User: The target is the cyanobacterial UPF0102 protein tll1737.

Target sequence: MRHVGDRGEAVVAAWLQTQQCQILAQNWSCPWGELDIIACDPGGVVLFVEVKTRGSYNWDRDGLDAISPSKQRKLILAAQAFLESQPQWQEHPCRFDVALVRHQRGAYHLHHYLAQAFTLDSIK

Starting nanobody, numbered sequentially: QVQLVESGGGLVQPGGSLRLSCAASGFTFSILFETWVRQAPGKGPEWIATIFIDGFTYYADSTKGRFTISRDNAKNTLYLQMTSLKPEDTALYYCARLLLNLLTGGFYYYRGPGTQVTVSS

Backbone model:
Amino acid sequence: MRHVGDRGEAVVAAWLQTQQCQILAQNWSCPWGELDIIACDPGGVVLFVEVKTRGSYNWDRDGLDAISPSKQRKLILAAQAFLESQPQWQEHPCRFDVALVRHQRGAYHLHHYLAQAFTLDSIK
Amino acid sequence: QVQLVESGGGLVQPGGSLRLSCAASGFTFSILFETWVRQAPGKGPEWIATIFIDGFTYYADSTKGRFTISRDNAKNTLYLQMTSLKPEDTALYYCARLLLNLLTGGFYYYRGPGTQVTVSS
Repeated sequence: MRHVGDRGEAVVAAWLQTQQCQILAQNWSCPWGELDIIACDPGGVVLFVEVKTRGSYNWDRDGLDAISPSKQRKLILAAQAFLESQPQWQEHPCRFDVALVRHQRGAYHLHHYLAQAFTLDSIK
Repeated sequence: QVQLVESGGGLVQPGGSLRLSCAASGFTFSILFETWVRQAPGKGPEWIATIFIDGFTYYADSTKGRFTISRDNAKNTLYLQMTSLKPEDTALYYCARLLLNLLTGGFYYYRGPGTQVTVSS
């Protein structure tokens, strides 16, 4: 069951819509993993957005911890599965982004949005 | 332009083996992953196997233990070794790649036209 993550994802999805993005799917699952938010920006770029939600006043970082290579591979496999299932998006460029959400006192806020958070260097 | 061309398909009896190849040509982008997908008539695409730039491989449960993905970097060619073939493996098999375009900063998905594999007595 999705709880705190669902609220963080809702905040990010709403913010993306204020950025003129179209939400294509949320919590899209395949055997390899799941994609938190899939969107298309106004330029036609498909965005695979991983949402990281952190609570507590005293967390160690702003949530800038690198996504592990193992997690990155699973996100990439899930993105591939999405593109295979949705031919209309296959001709579009795509990008992997990270949204950092802070949860304080029952409120959820988008803290940072990190465009193009994965590169080939982070896997090699 | 990037071109992907599969070969090695054909008619094979149940229990047989086949090796598929996917040759790439054209100016290259950075390759993030390479994958094999199959599609049977009237069905959606079924992911088979993926190999990443760092060498990690992943396989679908339906073909695990029977199919092996590999690549030859010198020939820029992806392979799928298939063994213990069954009638339900009959499908169009194609390769796909996710490539980084450094000029735009985006990843692009490319797939080939596929090669037919038919497993029948």

All structures and binding outcomes here come from computation, not experiment.

The binder's F52, in CDR2, lies against target residues R73, I76 and L77. What does F52N do?

Reply: It ranks about the same as the starting design, which remains the template for further replacements. N52 makes no lasting contact and the pose shifts, with CDR1 losing contacts and CDR3 gaining others. These changes may offset each other.

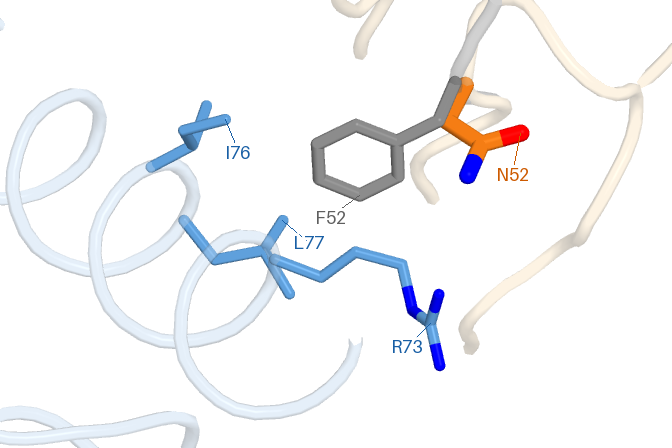
F52N is shown with the old side chain in gray, the new one in orange, and target residues R73, I76 and L77 in blue. Dashes in these pictures mark polar contacts in a single prediction; the text goes by what most predictions agree on, which may be fewer bonds.

User: In CDR3, F107 touches the target's C94 and F96 and forms a backbone-to-backbone hydrogen bond with C94. How does F107E fare?

Reply: It is predicted to be tolerated, and the template stays. E107 keeps the backbone bond and trades F96 for target L120, hydrogen bonding to its backbone. That may make up for the missing ring.

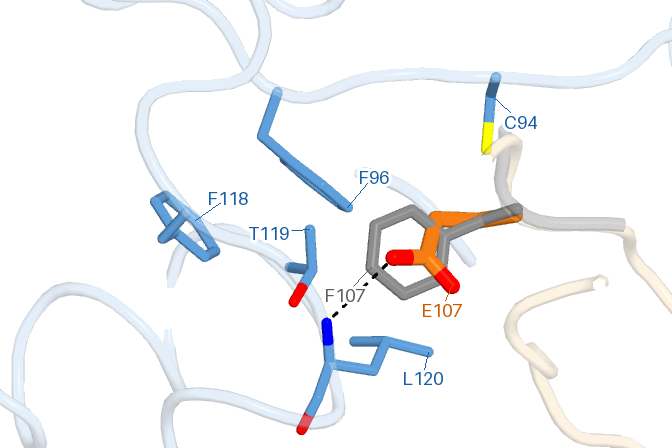
F107E appears with target residues C94, F96 and L120.

User: Its neighbor Y108 rests on the target's P93. What about Y108F?

Reply: The predicted effect is neutral, so the template keeps tyrosine. Phenylalanine still meets P93, suggesting that the hydroxyl adds little.

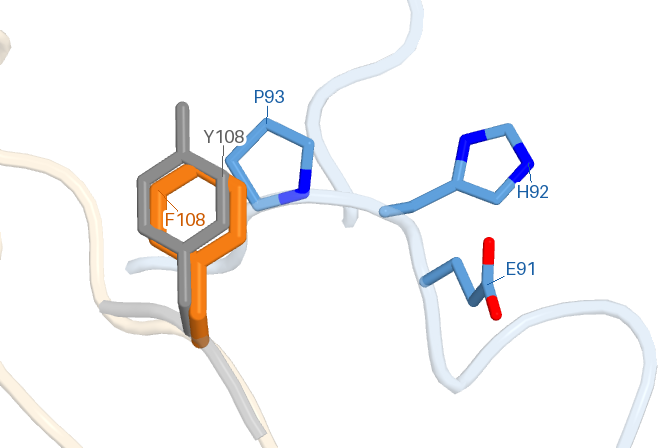
Y108F is drawn beside target residues E91, H92 and P93.

User: Y58 in CDR2 contacts the target's W32, R73 and L77. What happens with Y58R?

Reply: The variant ranks level with the template and is not kept. Arginine retains only the L77 contact, so this position's packing on W32 and R73 appears dispensable.

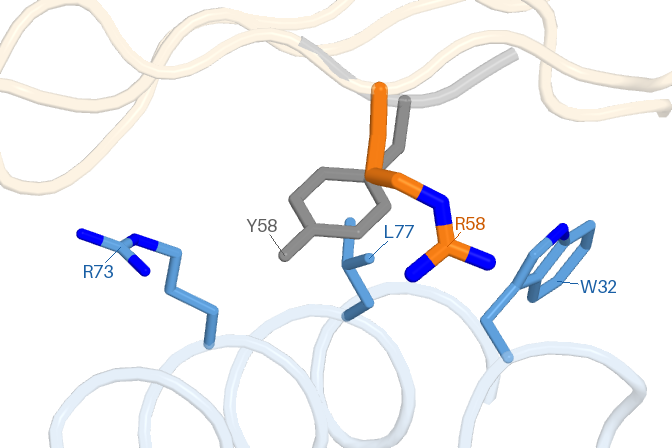
Y58R is shown with target residues W32, R73 and L77.

User: Y109 in CDR3 lies against the target's L83, E84 and Q90, and hydrogen bonds to E84. How does Y109D compare?

Reply: It is predicted to diminish binding, and Y109 stays. The variant cannot be placed reliably on the target, so its contacts are unknown. Plausibly, aspartate gives up the ring's packing while bringing a negative charge close to E84.

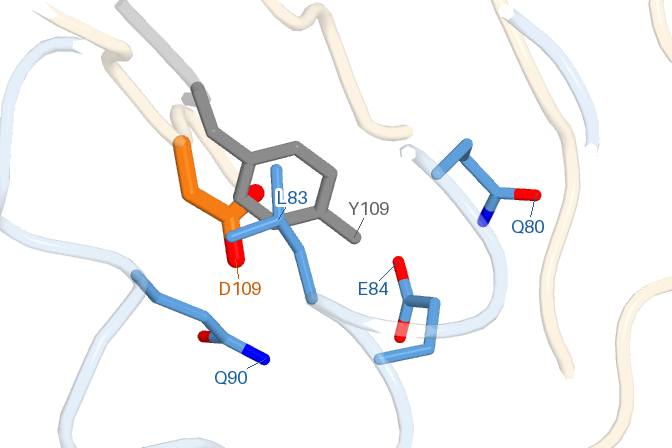
Y109D is laid onto the template's pose, beside target residues Q80, L83, E84 and Q90.

User: In CDR1, L32 touches the target's I76, L120 and I123. What does L32I change?

Reply: Predicted binding is essentially unchanged, as is the template. Isoleucine keeps only L120, while the binder's F107 and Y109 pick up contacts with target T119 and Q80, respectively, perhaps balancing the loss.

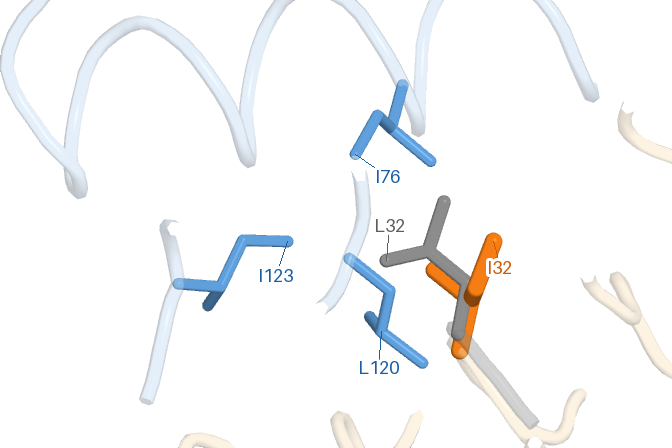
L32I appears among target residues I76, L120 and I123.

User: I53 in CDR2 leans on the target's K124. And I53L?

Reply: This replacement is predicted to be tolerated, but is not carried forward. Leucine, similar in size and hydrophobicity, also meets K124. New contacts elsewhere, including a salt bridge from binder R111 to target E84, bring no clear advantage.

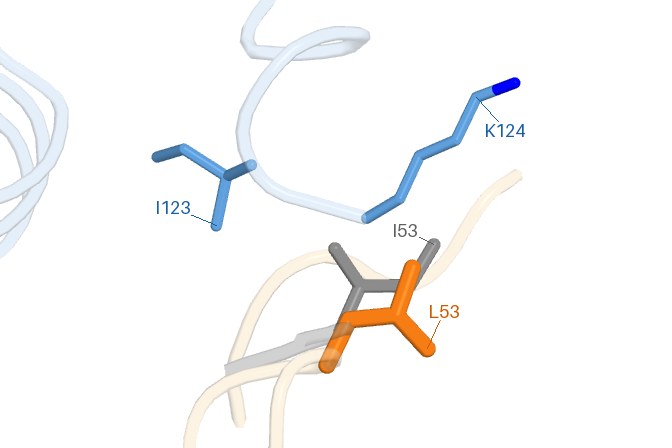
I53L is drawn with target residues I123 and K124.

User: G106 in CDR3 only grazes the target's C94. What is predicted for G106L?

Reply: It is predicted to boost binding greatly, and this variant becomes the template. Leucine packs against the target's V45, P93 and R95, and the backbones of binder T104 and G105 hydrogen bond to target Q116, although some contacts with I76 and K124 on the target disappear. The side chain probably covers a strand surface that glycine leaves bare, and may also steady the loop.

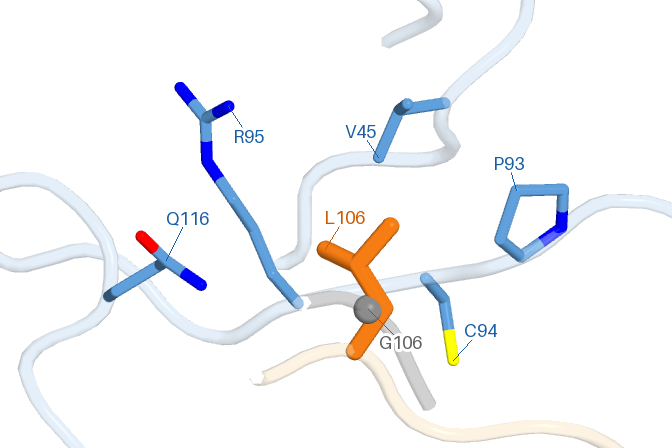
G106L is shown with target residues V45, P93, C94, R95 and Q116.

User: With L106 now against the target's V45, P93 and R95, how does L106F do?

Reply: It ranks about the same, so leucine stays. Phenylalanine reaches the same residues, which suggests that this patch accepts either an aliphatic or an aromatic side chain.

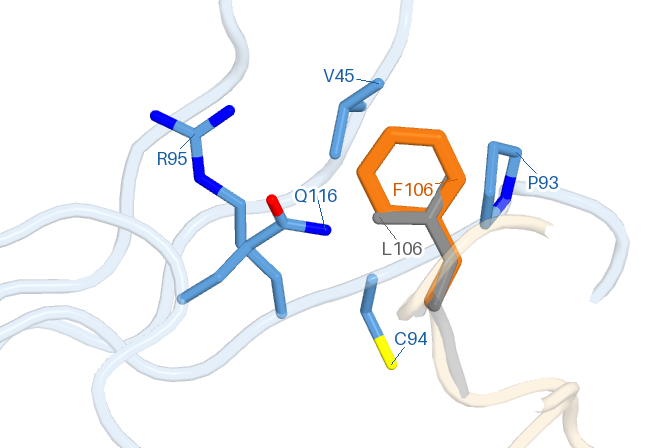
L106F appears beside target residues V45, P93 and R95.

User: In this template, Y109 touches the target's Q80, L83, E84 and Q90, still hydrogen bonding to E84. What does Y109D do here?

Reply: The predicted effect is strongly negative, and the template is unchanged. Again no dependable pose emerges. L106 apparently cannot compensate for swapping the tyrosine for a short acid near the target's E84.

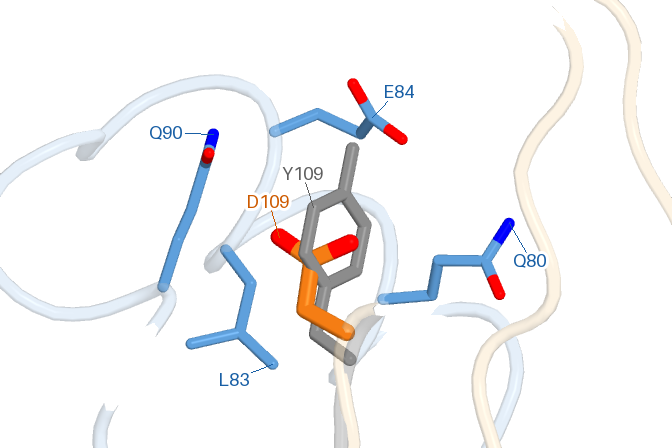
Y109D is overlaid on the pose of the G106L template, with target residues Q80, L83, E84 and Q90.

User: L102 in CDR3 just brushes the target's L120. What about L102N?

Reply: The ranking hardly moves, and L102 is retained. Asparagine has no persistent target contact, so this side chain seems peripheral to the interface.

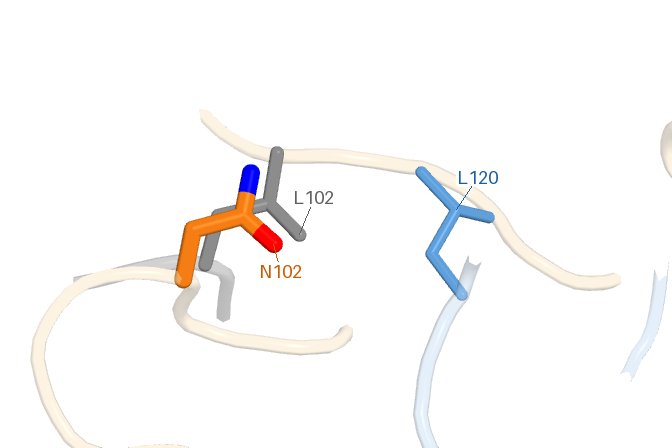
L102N is drawn with target residue L120.

User: The binder's F107 still contacts target C94 and F96, with its backbone bond to C94. How does F107I compare?

Reply: It is predicted to be tolerated, without displacing the template. Isoleucine preserves both contacts and the backbone bond, so an aromatic ring seems unnecessary in this background.

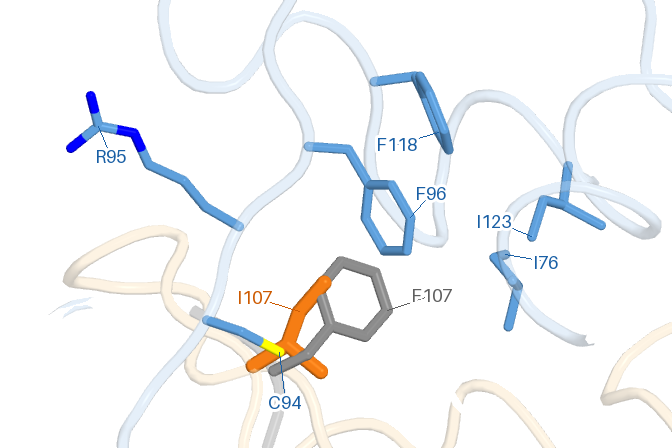
F107I is shown among target residues I76, C94, R95 and F96.

User: Returning to the binder's Y108, on target P93, what does Y108R do?

Reply: The predicted effect is positive, and Y108R joins G106L in the template. Arginine keeps the P93 contact and adds a hydrogen bond to the backbone of target E91, while binder L98 meets target F96. Its long side chain likely supplies packing as tyrosine and phenylalanine do, plus a polar tip that reaches the target's loop.

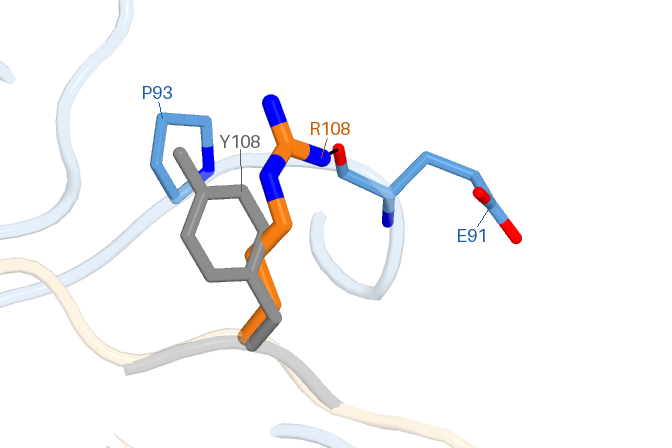
Y108R appears with target residues E91 and P93.

User: F33 in CDR1 sits against I76, L77 and Q80 on a target helix. How does F33Y fare?

Reply: It is predicted to be advantageous and is carried into the template. The ring still contacts I76 and L77, and Y33 now hydrogen bonds to Q80, while the backbone of binder L98 loses its bond to that residue. The hydroxyl probably gives the glutamine a polar partner at little cost in packing.

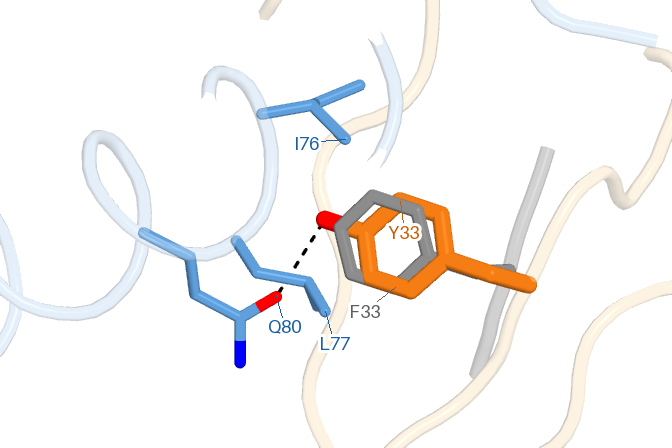
F33Y is drawn beside target residues I76, L77 and Q80.

User: Nearby, the binder's T35 also hydrogen bonds to target Q80. What happens with T35L?

Reply: That variant ranks far worse, so threonine stays. Leucine touches Q80 but its side chain cannot hydrogen bond. The binder also loses the bond from Y33 to Q80 and the contact of T50 with target L77. A larger, nonpolar group seems to disrupt the polar arrangement around the glutamine.

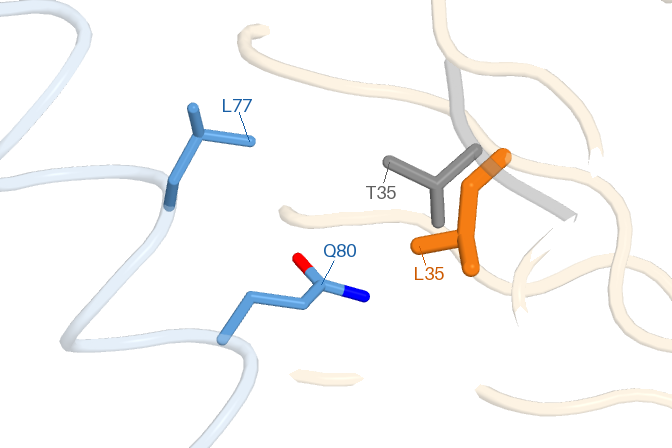
T35L is shown with target residues L77 and Q80.

User: The template's Y33 covers target I76 and L77 and bonds to Q80. What is predicted for Y33G?

Reply: It is predicted to diminish binding and is not adopted. Glycine makes only a glancing contact with Q80. The binder's L32, W47 and F52 gain contacts on that helix, but apparently cannot stand in for the ring and its hydroxyl.

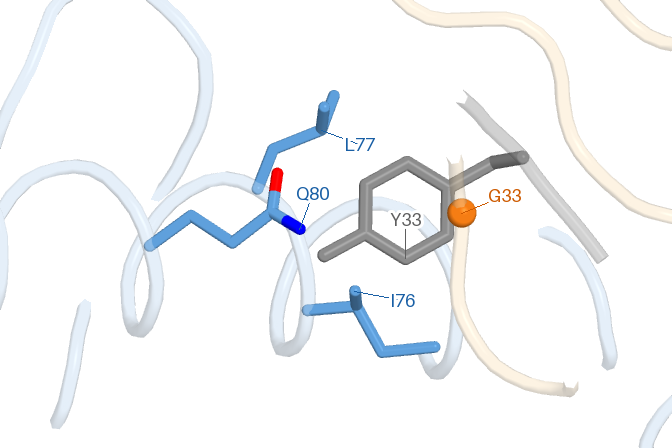
Y33G appears with target residues I76, L77 and Q80.

User: The binder's L106 lies on target V45, P93 and R95. How about L106S?

Reply: This replacement is predicted to be very damaging, and leucine remains. Serine only skims the target's P93 and C94. Elsewhere, binder Y33 loses target L77, and binder T35 loses its bond to Q80. Taken with glycine and phenylalanine, this points to a need for hydrophobic bulk at position 106.

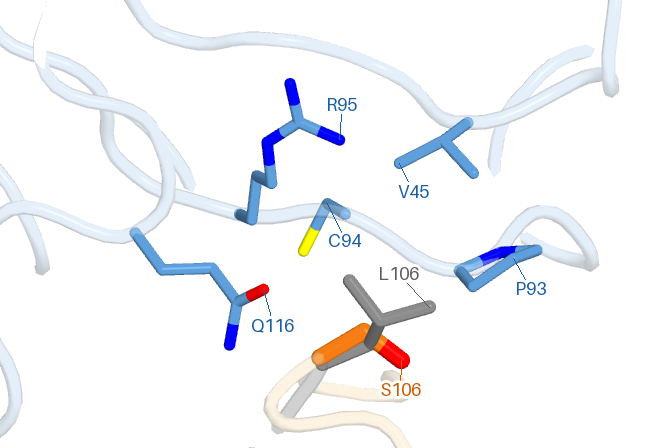
L106S is drawn among target residues V45, P93, C94 and R95.

User: The template's F107 now touches target I76 as well as C94 and F96, and keeps its backbone bond to C94. What does F107L do?

Reply: It ranks far worse, so F107 stays. Leucine holds C94, F96 and the backbone bond but misses I76, which binder L32 and F52 now touch, and binder Y33 loses target L77. The ring's reach may matter more in this template. Still, glutamate and isoleucine are tolerated in earlier templates, and the contacts do not fully explain so large a drop.

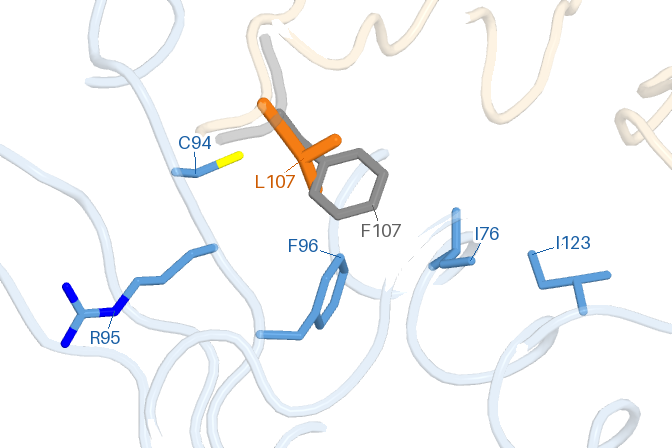
F107L is shown beside target residues I76, C94 and F96.

User: Which design ranks best overall?

Reply: The variant carrying F33Y/G106L/Y108R, which ranks far better than the start and has a confidently predicted interface.

Its sequence: QVQLVESGGGLVQPGGSLRLSCAASGFTFSILYETWVRQAPGKGPEWIATIFIDGFTYYADSTKGRFTISRDNAKNTLYLQMTSLKPEDTALYYCARLLLNLLTGLFRYYRGPGTQVTVSS

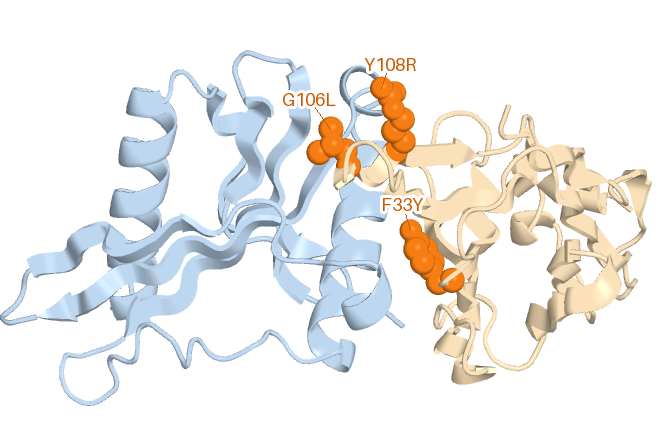
The whole complex is shown with the target in pale blue, the binder in pale orange, and the F33Y/G106L/Y108R side chains as orange spheres.

User: What does this target want from a binder?

Reply: The predictions favor a binder that engages two surfaces. On the target's strands and adjoining loop, CDR3 does best with a large hydrophobic side chain at 106, leucine or phenylalanine, over target V45, P93 and R95. Position 107 pairs its backbone with target C94, and phenylalanine is the safest choice there. Arginine is favored at 108, where it reaches the backbone of target E91.

Along the target's helix, the predictions favor packing combined with hydrogen bonds: tyrosine at 33 for I76, L77 and Q80, a small polar threonine at 35 for Q80, and tyrosine at 109 for E84. Binder positions 32, 52, 53, 58 and 102 each tolerate the one replacement tried.

They disfavor glycine or serine at 106, glycine at 33, leucine at 35 and aspartate at 109. Leucine at 107 is also best avoided in the top design, where even that conservative replacement is predicted to diminish binding sharply.